# Side-chain replacements in a minibinder against a PF14277 domain protein

The target is a PF14277 domain protein from Bacillota, possibly one domain of a longer chain. The site combines a helical surface with a loop near the N-terminus, and an 89-residue minibinder meets it mainly through two helices.

Target sequence: MSFNAFVGGVQPGGLTNDFEVKLLVCYLLDSLKQPLLFEQLGEIFQNTGLVNYFEFVEAVSELERTGQLTSSIQDGQQQLALTESGTVTAQTFYKTIPKSAREKALEEAKRLMEIQRCMDKVEITFAPATDGWTLRVVLRDIGSDLLDMSVFLPTEGECLRVKQQIESDPTSFYSRVLGLLMQE

Starting binder: SKLSSEMLEKILKQLIEALEYIIKVIEDPELREKIKEDIKRRIKKYKKFVKKFYNEIKSNPKYSEEIRELIKKAEKLRKEVLKLKKKLQ

All structures and binding effects are computed, not measured. Each candidate is built on the reference, the best design so far, and compared with it. Replacements are always in the binder.

## 1. K2L/L15R/K45F

The K2 backbone hydrogen-bonds to target E39, L15 rests on target F54, and K45 forms a salt bridge with target E55 and touches E58. Benchmarked against the starting design, the variant ranks far lower for predicted binding. No reliable pose emerges. Placing charge against an aromatic ring and removing a salt bridge could both contribute.

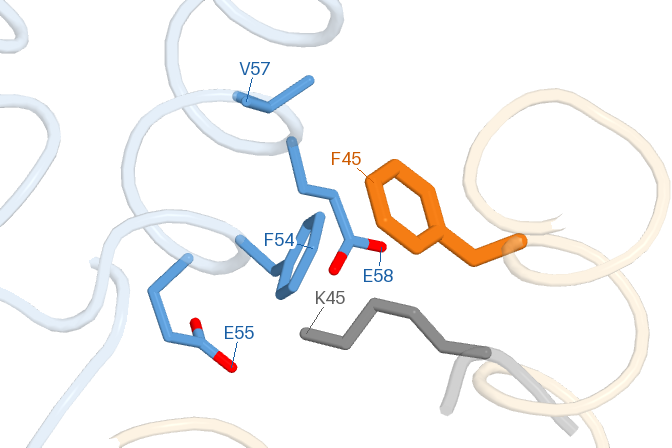
K45F near target F54, E55, V57 and E58, with the old side chain gray, the new one orange and target residues blue. Throughout, dashed lines are the polar contacts of just the one model drawn; the text counts only contacts that most of the models share.

## 2. N60D

N60 lies in a loop, without stable target contact. In the variant, predicted recognition of the target improves, and N60D is carried forward. D60 also makes no lasting contact, so the interface does not explain the gain.

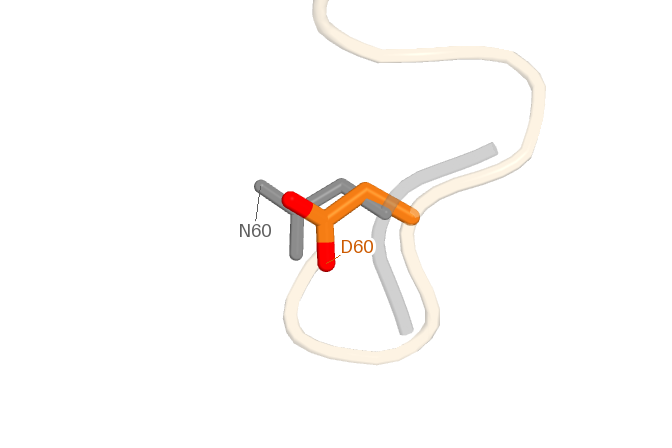
N60D, with no target residue close enough to draw.

## 3. S1N/M7V/K34E

S1 hydrogen-bonds to target E39, M7 contacts target Q46, and K34 grazes target M1. This set is predicted to underperform the reference by a wide margin. N1 only brushes target F38, V7 loses contact, and E34 still grazes target M1. A loosened binder N-terminus may be responsible.

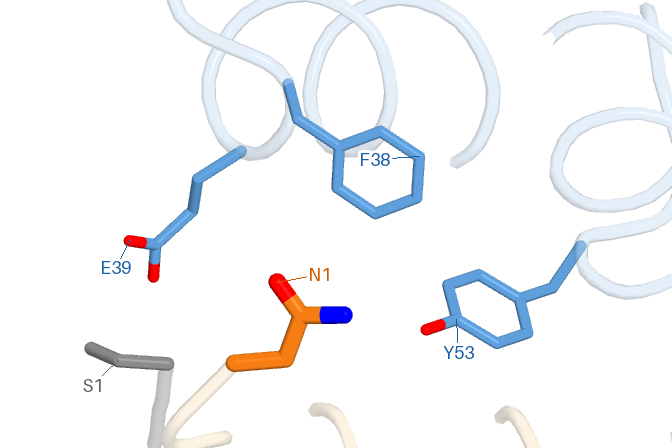
S1N beside target F38, E39 and Y53.

## 4. K10I/I11L/I35V

In helix 1, K10 brushes target Q46 and I11 sits against target Y53 and F54; I35 has no persistent contact. With these replacements, the binder is expected to fall far behind the reference. Its placement becomes uncertain. The aromatic pair may need isoleucine's shape, though I11L is not isolated.

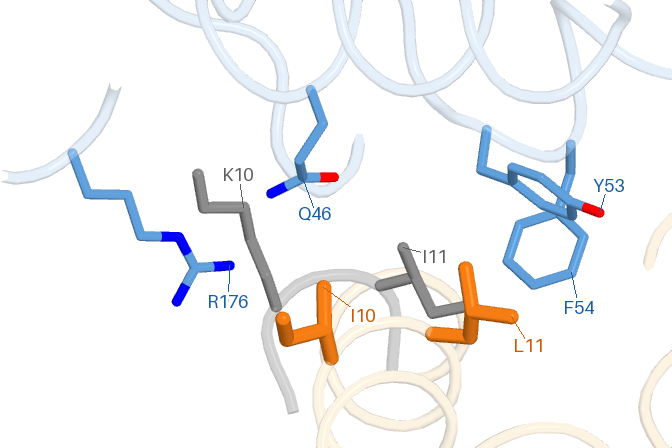
I11L and K10I near target Q46, Y53 and F54.

## 5. R42G

R42, in helix 2, lies against target F6 and forms a salt bridge with E55. Against the reference, the variant ranks far lower for predicted binding. G42 scarcely reaches target F6, and the binder shifts. Glycine probably costs both the reach of a long, charged side chain and some helix stability.

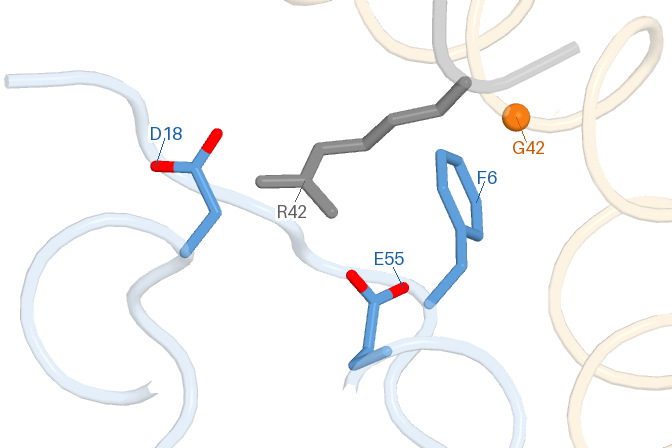
R42G with target F6, D18 and E55.

## 6. E17I/A18I/Y46K

E17 touches target G9 and A18 target F6, while Y46 covers target F6 and F54 and hydrogen-bonds to N52 and E55. Predicted recognition is poorer than in the reference. I17 meets target A5 and G8, I18 meets F54, and K46 forms salt bridges with target E55 and E58. These gains apparently fail to offset the missing tyrosine ring and binder Y21's departure from target F6 and V7.

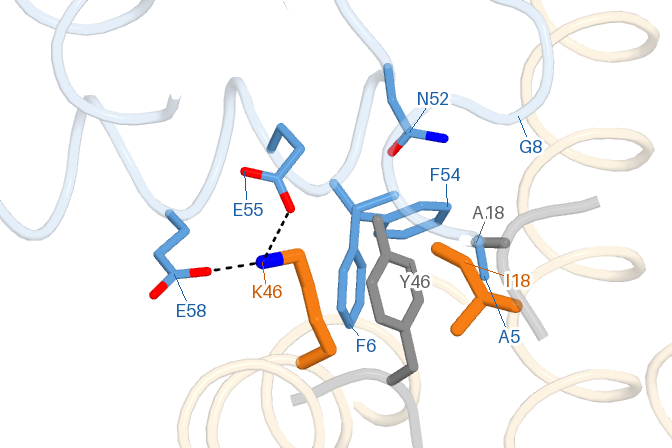
Y46K and A18I among target F6, F54, E55 and E58.

## 7. Q14R/Y21W/R41Q

Q14 hydrogen-bonds to target Q46 and the Y53 backbone, Y21 lies along target F6, V7 and G8, and R41 grazes target D18. The set is predicted to underperform the reference severely. No dependable pose results, perhaps because the larger residues crowd helix 1 against the target.

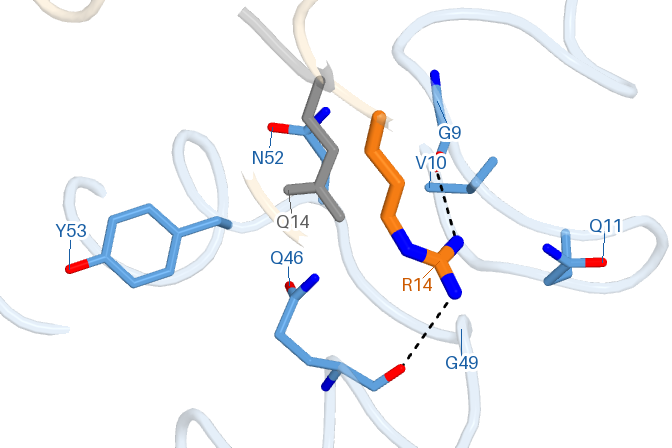
Q14R near target G9, Q46, N52 and Y53.

## 8. M7V/R42K/F49P

M7 contacts target Q46, R42 engages target F6 and E55, and F49 covers target F54 and V57. With this set, the binder is expected to outbind the reference, and all three replacements are kept.

V7 still contacts target Q46, K42 hydrogen-bonds to the target F3 backbone, and P49 meets target V57 and E58. The pose shifts, bringing binder I11 onto target Q46 and binder Q14 into a hydrogen bond with target N52. Proline usually disturbs helices, but the reseating may compensate. M7V also appears in candidate 3, so its effect may depend on context.

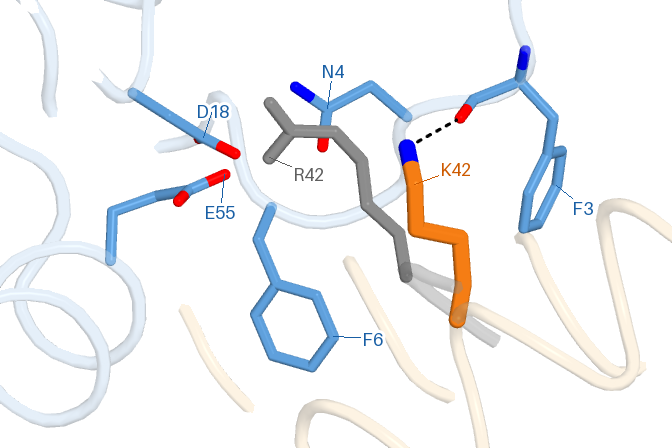
R42K with target F3, F6, D18 and E55.

## 9. Q14M/Y21N/K42H

Q14 hydrogen-bonds to target Q46, N52 and the Y53 backbone. Y21 touches target F3 and A5, and K42 engages target F3. The variant ranks below the reference for predicted binding. H42 spreads along target F3 to F6, but N21 loses contact and M14 only skims the glutamine's partners. Methionine's inability to reproduce the amide's hydrogen bonds is a likely factor.

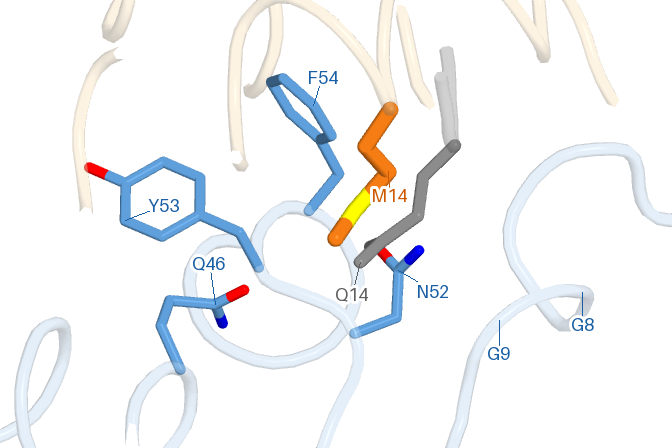
Q14M among target Q46, N52, Y53 and F54.

## 10. L15V

L15 rests on target F54. In the variant, predicted recognition is much poorer. V15 still touches that ring, but binder Q14 loses its hydrogen bonds to target N52 and Y53. Leucine's length and shape seem to hold helix 1 in register for its polar neighbour.

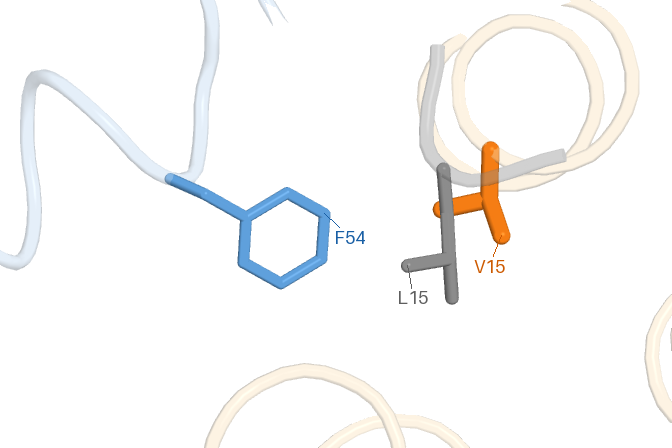
L15V against target F54.

## 11. S1R/I39P/Y46K

S1 hydrogen-bonds to target E39 and Q77, I39 touches target F3, and Y46 spans target F6, F54, E55 and E58. The set is predicted to underperform the reference heavily. The binder cannot be reliably placed. Proline may distort helix 2, while lysine removes aromatic packing.

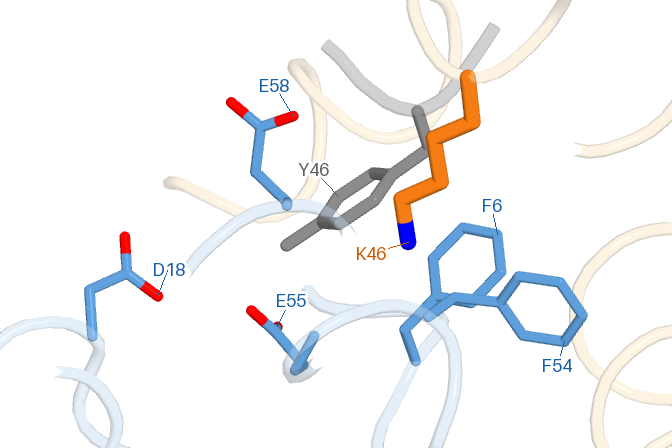
Y46K near target F6, F54, E55 and E58, with the variant laid onto the earlier design's pose.

## 12. I11T/V25T/V50I

I11 nestles against target Q46, Y53 and F54, V25 against target F3, and V50 against target F54. With these replacements, the binder is expected to trail far behind the reference. No convincing pose is found. Both threonines put hydroxyls where hydrocarbon met aromatic rings, which probably weakens hydrophobic packing.

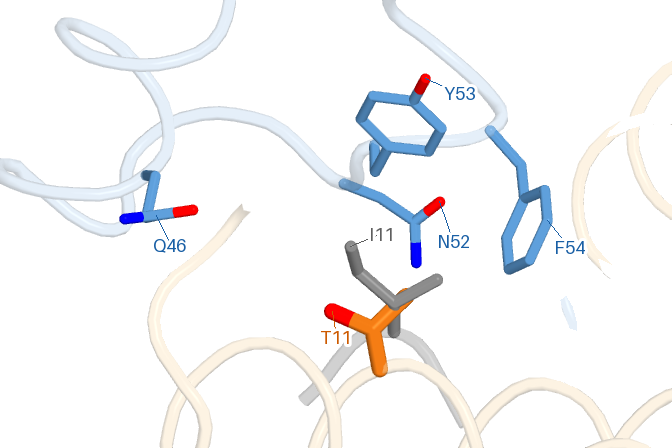
I11T beside target Q46, Y53 and F54.

## 13. K2E/Q14V/K42H

K2 grazes target E39, Q14 hydrogen-bonds to target Q46, N52 and Y53, and K42 to the target F3 backbone. The variant ranks far below the reference for predicted binding. E2 makes no stable contact, V14 merely touches target N52, and H42 brushes target N4 and V7. The pose shifts, placing binder E6 near the like-charged target E39. Lost hydrogen bonds and repulsion plausibly combine.

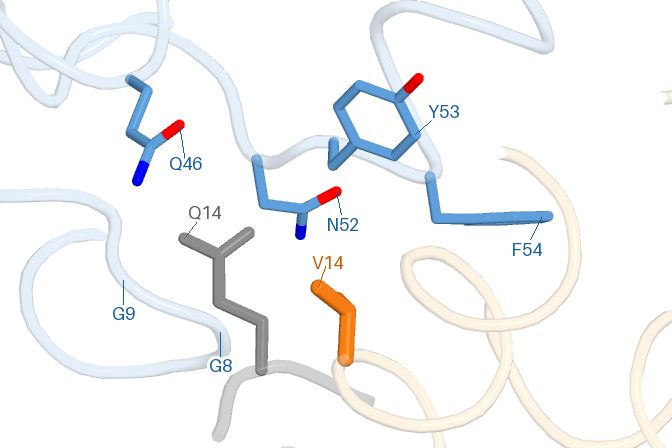
Q14V near target Q46, N52 and Y53.

## 14. K10H/V25I/P49Q

K10 hydrogen-bonds to the target Q46 backbone, V25 touches target F3, and P49 meets target V57 and E58. Predicted recognition is much poorer than in the reference. H10 bonds to target Q46 and Q49 reaches target F54, but I25 loses contact. The shifted pose draws binder V7 and I11 off target Q46, which may outweigh K42's new salt bridges to target D18 and E55.

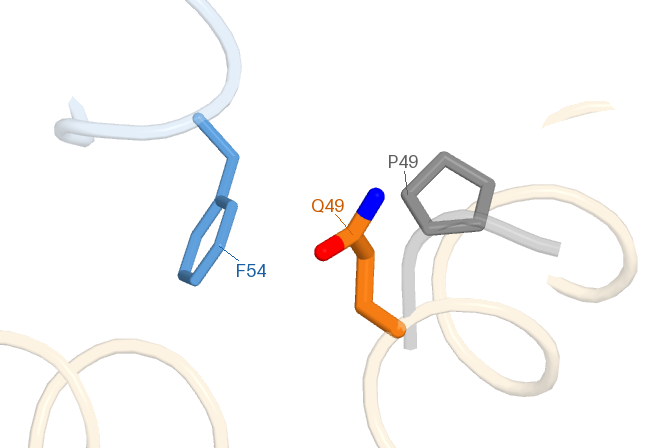
P49Q near target F54, with the old binder laid onto the new pose.

## 15. L3Y/I16V/Y21A

L3 and I16 have no lasting target contact, while Y21 touches target F3 and A5. The set is predicted to outperform the reference and is carried forward. Y3 lies across target E39, G42, E43 and Y53, hydrogen-bonding to the last. V16 remains out of contact, and A21 still touches target A5. The new tyrosine, offering both a ring and a hydroxyl, is the likeliest contributor, though not tested alone.

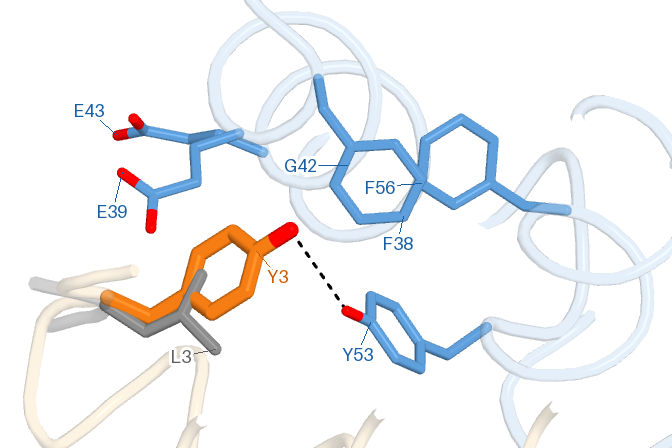
L3Y among target E39, G42, E43 and Y53.

## 16. I11E/D38I/K45H

I11 contacts target Q46, Y53 and F54. D38 touches target S2 and hydrogen-bonds to the F3 backbone, and K45 pairs with target D18 and touches E58. With this set, the binder is expected to fall far short of the reference. Its pose is unresolved. Burying glutamate against aromatic rings is probably costly, as may be losing the salt bridge.

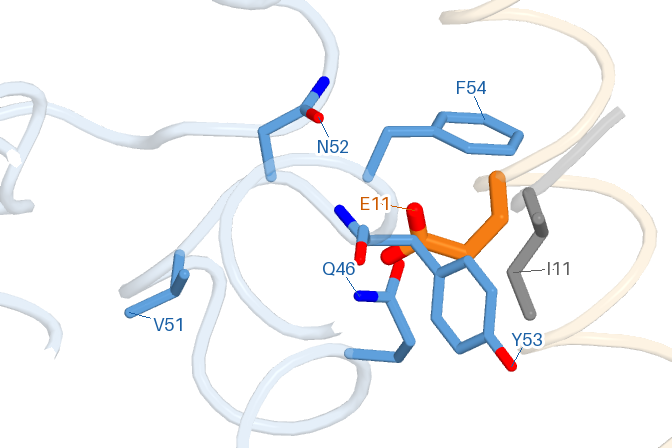
I11E near target Q46, Y53 and F54, with the variant laid onto the earlier design's pose.

## 17. L15G

L15 sits against target F54. The variant ranks far below the reference for predicted binding. G15 hardly touches the ring, and the binder moves, with Y3 leaving target E39 and G42 for F38 and V57. As with valine, the effect extends beyond the replaced residue, suggesting that leucine anchors the pose.

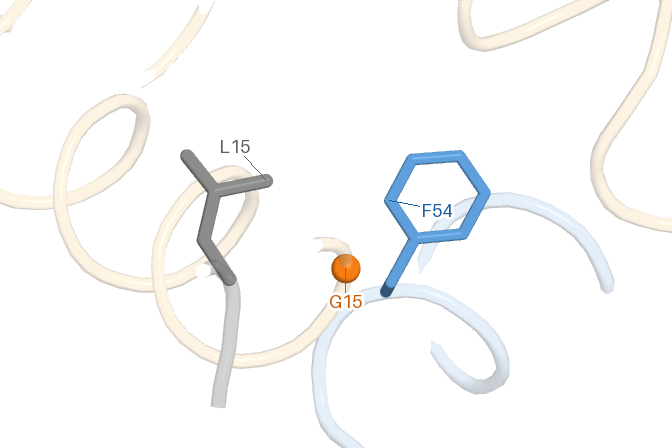
L15G beside target F54.

## 18. A18G/D38K/P49H

A18 touches target A5 and F6, D38 engages target S2 and F3, and P49 meets target V57 and E58. Predicted recognition improves over the reference, and the set is retained. G18 and K38 only graze target F6 and F3, respectively, while H49 settles on target F54. Binder Q14 also gains target F54, and I22 moves onto target F6. Closer packing around these rings may explain the gain, but no replacement is isolated.

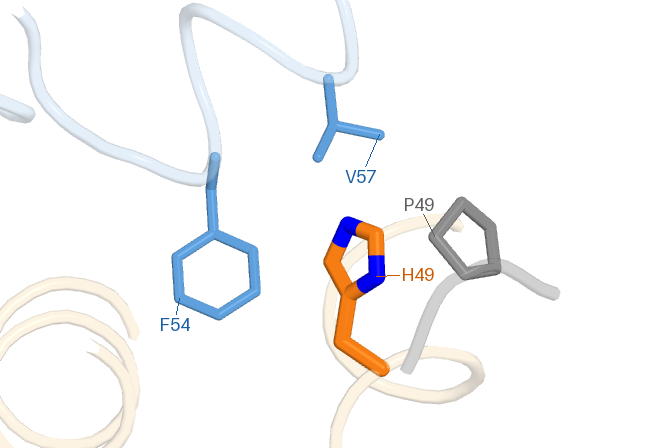
P49H near target F54 and V57, with the old binder laid onto the new pose.

## Final design and interface preferences

Candidate 18 is the best overall, with a confidently modelled interface and far better predicted binding than the start. It carries L3Y/M7V/I16V/A18G/Y21A/D38K/R42K/F49H/N60D.

Final binder: SKYSSEVLEKILKQLVEGLEAIIKVIEDPELREKIKEKIKRKIKKYKKHVKKFYNEIKSDPKYSEEIRELIKKAEKLRKEVLKLKKKLQ

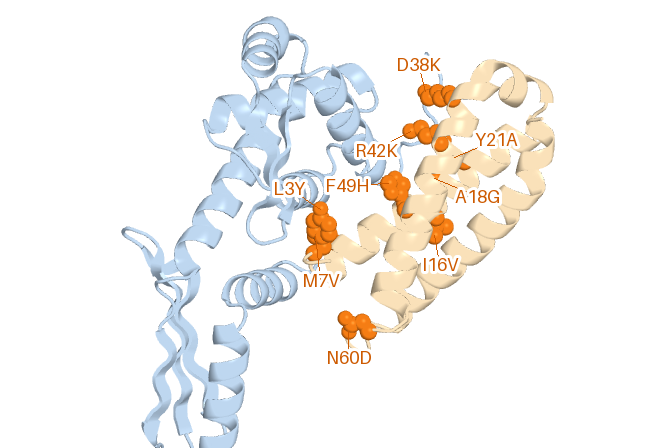
The final complex, with the target pale blue, the binder pale orange and side chains that differ from the start as orange spheres.

The predictions favor hydrophobic and aromatic packing around target F54, supplied by binder I11, L15, Y46, H49 and F53. Beside it, they favor glutamine at binder position 14, hydrogen-bonding to target Q46 and the Y53 backbone, and tyrosine at position 3, against target E39, G42, E43 and Y53.

Along the target's N-terminal loop, the favored design has small residues at binder positions 18 and 21, with I22 on target F6 and V25, L31 and I35 on target F3. Long, positive side chains at binder positions 42 and 45 complement target E55 and E58.

The clearest things to avoid, each tested alone, are shortening binder L15 and placing glycine at position 42. Every candidate replacing binder I11, Q14 or Y46 also fares worse in the predictions, although always alongside other replacements.